Substitutions in a nanobody against a Reichenbachiellaceae protein

Our target was a carboxypeptidase regulatory-like domain-containing protein from Reichenbachiellaceae, possibly just one domain of it, with this sequence: MVHEGVRANQLRIWMEKYFSKSVLWILIFLLSASFQPAELRFLPTKLKITVLNELGNPVEGAEVTVFATKDDYRAETNAVLPTDKTDENGQVLFKGLDPIPYYIHADNSGQSNIGAGVLTSELKEGRINKVNTVIG

Our starting binder was this 120-residue nanobody: QVQLVESGGALVQPGGSLRLSCAASGFTISSYIMSWYRQAPGKEREWVAAIDQSGDETSYEDSVKGRFTISRDDARNTVYLQMNSLKPEDTAVYYCARLEIYGSYYRRYWGQGTQVTVSS

Here is the predicted structure of the unmutated complex.
Amino acid sequence: MVHEGVRANQLRIWMEKYFSKSVLWILIFLLSASFQPAELRFLPTKLKITVLNELGNPVEGAEVTVFATKDDYRAETNAVLPTDKTDENGQVLFKGLDPIPYYIHADNSGQSNIGAGVLTSELKEGRINKVNTVIG
Amino acid sequence: QVQLVESGGALVQPGGSLRLSCAASGFTISSYIMSWYRQAPGKEREWVAAIDQSGDETSYEDSVKGRFTISRDDARNTVYLQMNSLKPEDTAVYYCARLEIYGSYYRRYWGQGTQVTVSS
């Protein structure tokens, strides 16, 4: 297998021809996971959150917590990692996460991020995933 | 032009140590995940170690954990592999790599390699 980036298209066409659509989607998912480069599979998945106020300025000292489910976010229970505070650039970094979406709760002096930047997209494995959230 | 130049490969006895260097030119390593691979005779090129852009996170293939250490010096634009307690099965050409990420597409830029031989 000579090229890492383009070979999947021909394999996908062949698989669609010979398998039922449900089985084919399962097989495509499994094959896609097996082509991840080792660097991304073995480095931790990270989430860097920038907390902004409604003027777009960074907020230092905001308390940020991440949750894996909507129910845990609403109940503020079972945080994935300990609550942490944003730095002078309004940023906080969470490490060792799974490649799933997360719910973000940010609070500064009773102001929270309700309605702006609460749910991330699915995190990209082995990367630093960057998101903004707005307190107001 | 972009280059990665590995150095430090040598013939050593089992139990010995070597430090490999990978000097980068034509780009700055600070924005890239950097890694070491190795290729033993008759085998596929295999991942050995990786270091993230900040240098805070490293990862190692199981057979080298505790013996090898990857590091980076962004000011010198250089990546290192410290190899201790070397074994005959560590004999290989060692390659430095820069990982490039374009969405879901990946490419590695390779150096030319440096030979490490562990033999009595």

Residues are numbered sequentially along each chain, not by an antibody scheme. Every structure and outcome here was computed from a predicted interface, and none was measured.

Let's begin with the site. A largely helical stretch of the target offered the acidic E39 among the nonpolar P37, A38, L40, F42, L43 and P44, with the basic K46, K95 and R127 alongside. The binder surrounded target E39: S35 and Y37 hydrogen-bonded to it, R108 formed a salt bridge, and I33, A50 and L99 lay against it. Framework W47 covered target A38 and F42, CDR2 faced the target's lysines, and CDR3 reached its R127. Each trial altered the current lead, meaning the best design up to that point, and was compared with it.

Trial 1. Computed scoring placed I33Y/G103Q below the starting design, which remained the current lead. In CDR1, I33 had rested against target E39 and L43, while the backbone of G103 in CDR3 had hydrogen-bonded to target R127. The variant could not be placed reliably, so we had no new contacts to read. Tyrosine may have crowded the helix, or the loop may have needed glycine's flexibility.

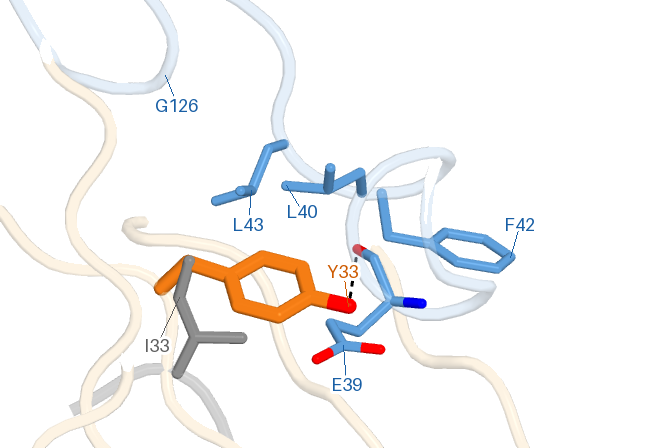
I33Y, with the old side chain in gray, the new one in orange, and target residues including E39, L40 and L43 in blue. Dashes in these pictures mark polar contacts in a single prediction; the discussion ignores those that don't recur across predictions.

Trial 2. D52G/S59Y was predicted to reduce affinity and was dropped. Both positions lay in CDR2, where D52 had formed a salt bridge with target K46, and S59 had touched target F42 and hydrogen-bonded to its backbone. Glycine removed the charge, and tyrosine put a large ring where a short hydroxyl side chain had fitted. No dependable pose emerged, and either substitution could have been responsible.

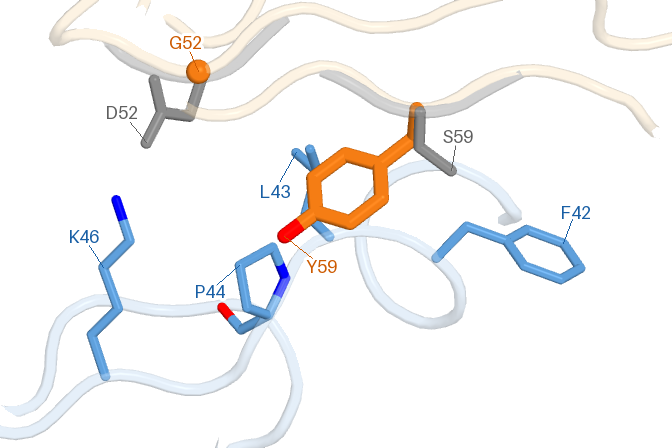
S59Y and D52G, overlaid on the earlier pose, with target F42, L43, P44 and K46.

Trial 3. Against the target, the S35L/D52T/S59Y form performed worse in the model than the current lead. Its position on the target was uncertain, which left only chemistry to guide us. Leucine could not supply the side-chain hydrogen bond that S35 in CDR1 had made to target E39, threonine had no charge for target K46, and tyrosine again replaced the serine beside target F42.

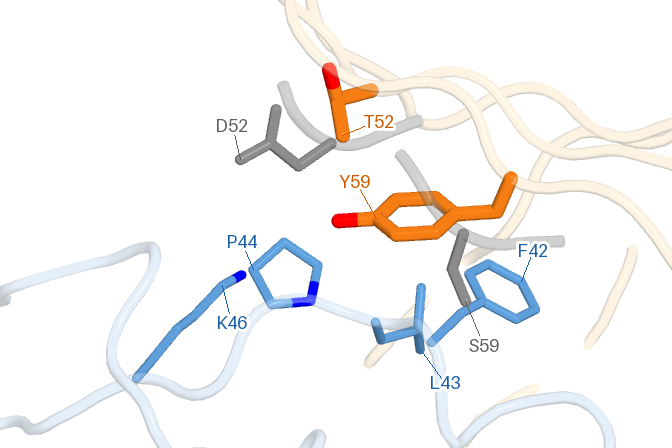
S59Y and D52T with target F42, L43, P44 and K46.

Trial 4. The calculation placed Q53E/E57N above the current lead, and both CDR2 substitutions were carried forward. Q53 had made no consistent contact, whereas E53 formed a salt bridge with target R127 and lay against target I128. N57 stayed on target P44 but exchanged the glutamate's salt bridge to target K95 for a hydrogen bond. Binder D52 also gained contact with target L43. The new charge pair was a plausible source of the gain, although the substitutions were not tested apart.

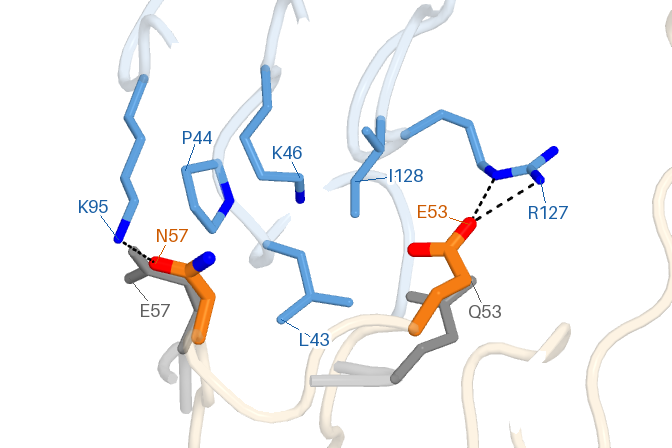
E57N and Q53E with target residues including P44, K95, R127 and I128.

Trial 5. M34I/S54D/I101V was predicted to enhance affinity and became the current lead. In CDR2, S54 had only grazed target I128, while D54 settled against it and formed a salt bridge with target K46. In CDR3, the shorter V101 kept contact with target R127 but gave up target L40. Position 34 in CDR1 had no steady contact before or after. Meanwhile, binder E53 gained packing against target R127 and a hydrogen bond to the target's I128 backbone, and binder N57 switched its hydrogen bond from target K95 to K46. Another acid probably suited this basic patch, but the credit belonged to the whole set.

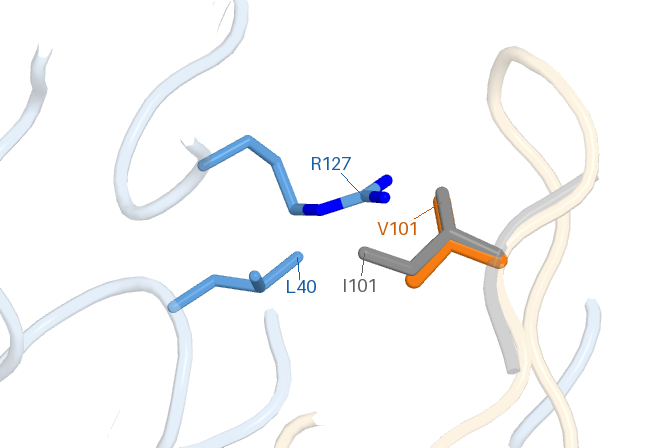
I101V with target L40 and R127, the old binder overlaid on the new pose.

Trial 6. The N57F/V101F/Y106S form performed worse in the prediction than the current lead. Binder F57 lay against target P44, K46 and K95 but lacked asparagine's hydrogen bond to K46. In CDR3, F101 reached target L40 as well as R127, while S106 scarcely met target P37, where tyrosine had rested. The salt bridges from binder E53 to target R127 and from binder D54 to target K46 also disappeared. The added nonpolar contact apparently did not repay these losses.

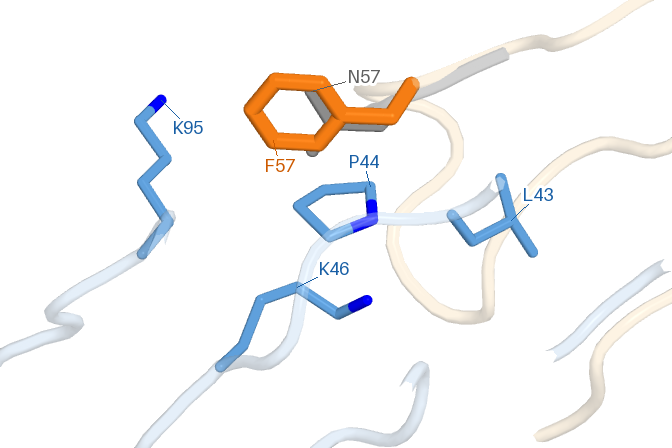
N57F with target L43, P44, K46 and K95.

Trial 7. Computed scoring put E53W/D54Q/S104W far below the current lead. The variant lost the acids that had paired with target R127 and K46, and gained bulk at a CDR3 position that had made no lasting contact. The model found no trustworthy placement for it. Weaker attraction to the basic patch was one likely cause, though the tryptophans may also have been hard to accommodate.

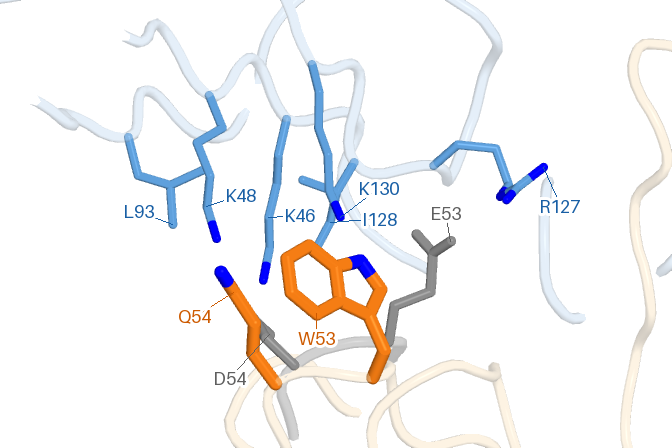
E53W and D54Q, overlaid on the earlier pose, with target residues including K46, R127 and I128.

Trial 8. S104G/Y106P/R108F, all in CDR3, was predicted to reduce affinity greatly. Binder Y106 had rested on target P37, and binder R108 had paired with target E39. The nanobody now adopted a different pose, with its G104 brushing target D98, its P106 against target D98 and I100, and its F108 against target I100. Removing the positive charge while changing the loop's backbone preferences may have undermined the original arrangement.

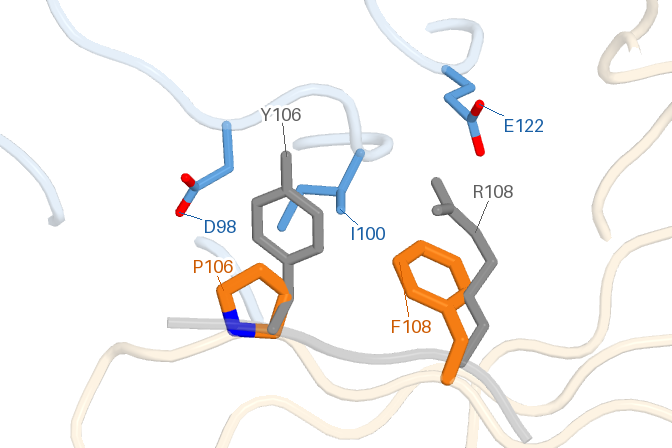
Y106P and R108F with target D98, I100 and E122, the old binder overlaid on the new pose.

Trial 9. Against the target, the modelled D52W form performed far worse than the current lead. Here we could assign the effect to one substitution. Binder D52 had sat against target L43 and formed a salt bridge with target K46, and with tryptophan there was no reliable pose. A small acid seemed to suit this spot, although the trial could not separate lost charge from added bulk.

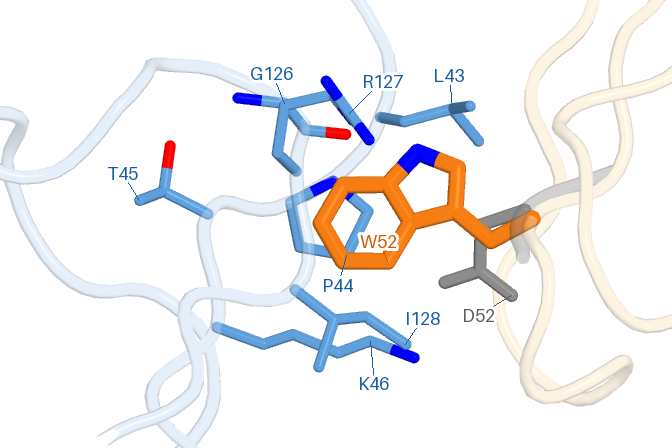
D52W, overlaid on the earlier pose, with target residues including L43, K46 and R127.

Trial 10. The calculation placed N57D above the current lead, and the substitution was kept. Binder N57 had touched target P44 and hydrogen-bonded to target K46. D57 lay against target P44, K46 and K95, forming salt bridges with both lysines. Since aspartate and asparagine are nearly the same size, this comparison pointed to negative charge as the reason for the gain.

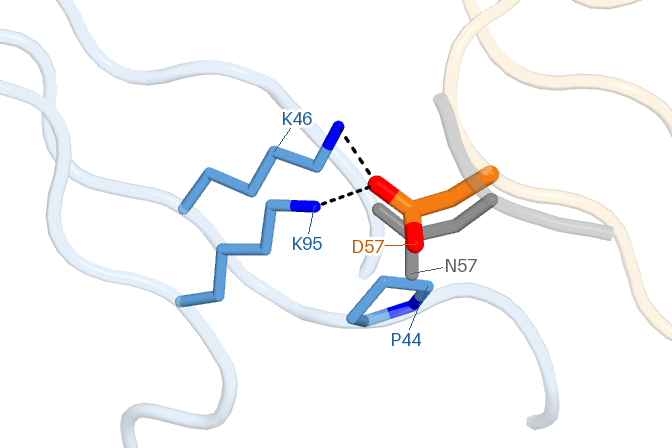
N57D with target P44, K46 and K95.

Trial 11. For S35R/E53T/S59F, the prediction was a large loss of affinity. No convincing complex was obtained. Arginine might look like a natural partner for target E39, but it may not have fitted where the small binder S35 had hydrogen-bonded to that residue. Threonine also removed the charge facing target R127, and phenylalanine removed the hydroxyl facing the backbone of target F42, so the cause remained open.

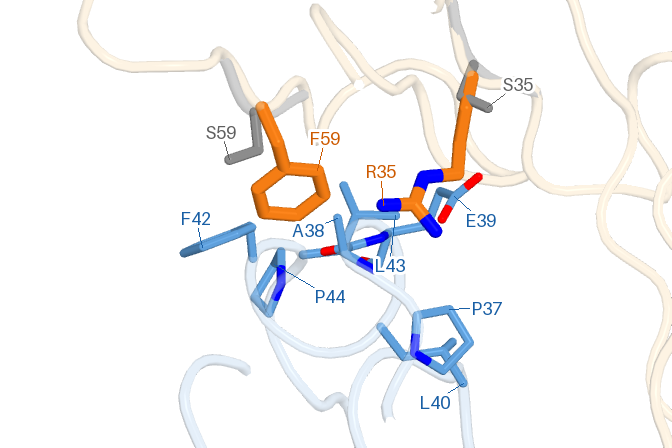
S59F and S35R, overlaid on the earlier pose, with target residues including E39, F42 and L43.

Trial 12. The A50G form fared worse in the model than the current lead. In CDR2, A50 had nestled against target E39 and L43, whereas G50 kept only a faint contact with L43. Binder Y106 also lost its contact with target L40. Even a methyl group appeared to matter here, probably by filling space against the helix, and perhaps also by restraining the binder's backbone.

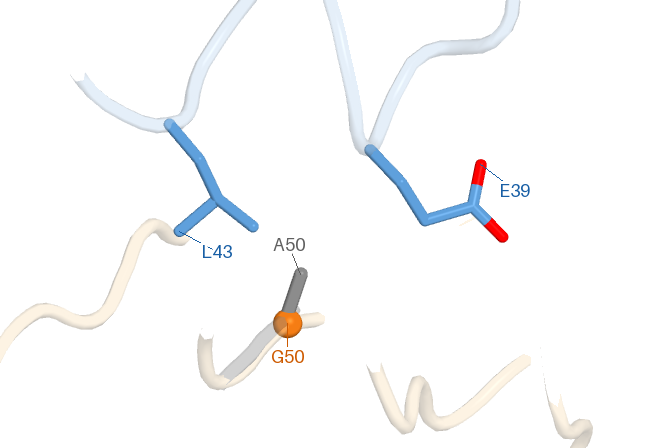
A50G with target E39 and L43.

Trial 13. Computed scoring placed V101G/R108G far below the current lead. These substitutions stripped CDR3 of the valine against target R127 and the arginine paired with target E39, and the variant's pose was left unresolved. Glycine had no side chain to take over either role, and it may also have made the loop too flexible.

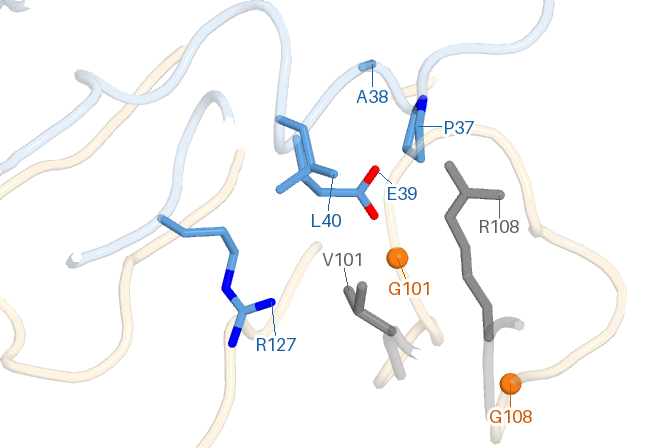
V101G and R108G, overlaid on the earlier pose, with target residues including E39, L40 and R127.

Trial 14. I29S/D57F/R108H was predicted to reduce affinity. The pose shifted, and position 29 in CDR1 still made no steady contact. Binder F57 spread across target P44, K46, L93 and K95 without aspartate's salt bridges, and binder D54 lost its own bridge to K46. Binder H108 touched target P37 and made a hydrogen bond to target E39 in place of arginine's salt bridge. Histidine is mostly uncharged at neutral pH, so weaker charge pairing in both loops was a reasonable explanation.

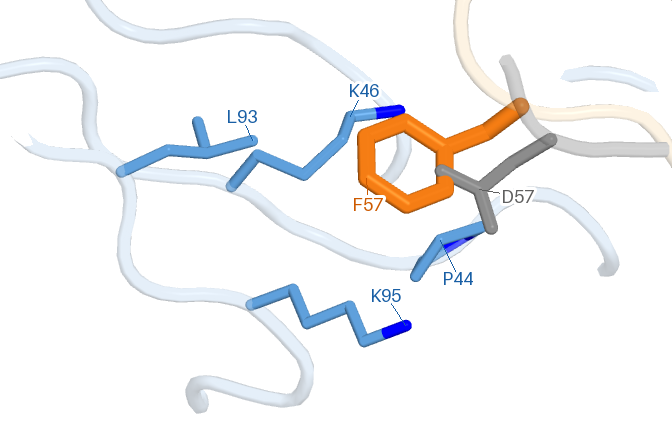
D57F with target P44, K46, L93 and K95.

Trial 15. Against the target, the D57F/Y106R/R108H form performed far worse in the prediction than the current lead. The binder took up another pose altogether. Its residue 57 left target P44, K46 and K95 for K70, Y73, Y103, V118 and L119. Where binder Y106 had covered target P37 and L40, R106 met target P99 and formed a salt bridge with target E122. Binder H108 hydrogen-bonded to E122 as well, away from target E39. The comparison with trial 14 suggested that the tyrosine helped hold the original site, though those variants also differed at binder position 29.

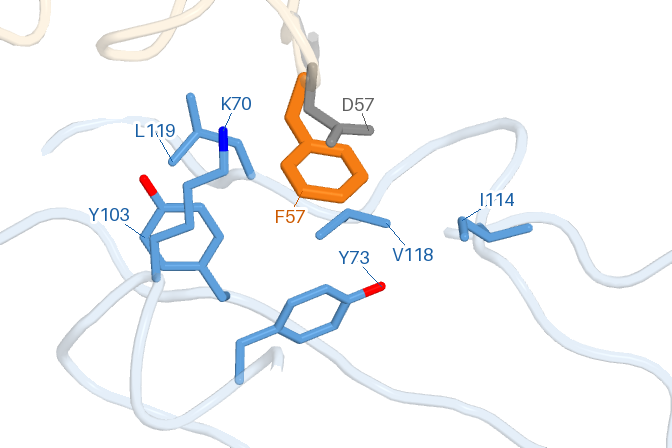
D57F with target residues including K70, Y73, Y103, V118 and L119, the old binder overlaid on the new pose.

The best design overall was therefore the one from trial 10, carrying M34I/Q53E/S54D/E57D/I101V relative to the start. It was predicted to be far better than the starting design, with moderate confidence in its modelled interface.

Its sequence was: QVQLVESGGALVQPGGSLRLSCAASGFTISSYIISWYRQAPGKEREWVAAIDEDGDDTSYEDSVKGRFTISRDDARNTVYLQMNSLKPEDTAVYYCARLEVYGSYYRRYWGQGTQVTVSS

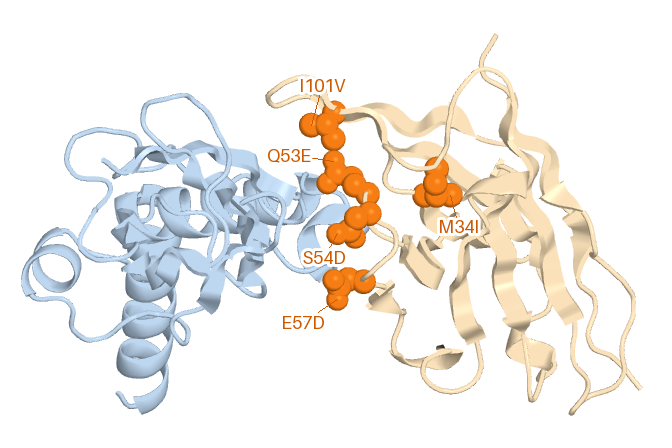
The whole final complex, with the target in pale blue, the binder in pale orange, and side chains that differ from the start as orange spheres.

So what did this target want from a binder? First, the predictions favored an acidic CDR2 facing the basic patch: binder D52 and D54 toward target K46, binder E53 toward target R127, and binder D57 toward target K46 and K95. The cleanest evidence came at positions 52 and 57, each of which was changed alone.

Second, they favored keeping the close fit around target E39, with hydrogen bonds from binder S35 and Y37, a positive charge from R108, and the methyl group of A50. Binder I33, W47, L99 and Y106 covered the nearby nonpolar surface, binder S59 met the backbone of target F42, and binder V101 lay against target R127. Of these, only A50 was tested alone, and Y37, W47 and L99 were never varied.

Finally, the predictions argued against tryptophan at binder position 52 and glycine at 50. Less directly, through combined substitutions, they disfavored larger residues at 33 and 35, aromatic rings at 57 and 59, and the loss of Y106, R108 or the acids at 53 and 54. The favored binder matched the target's charges and kept its snugly placed side chains small.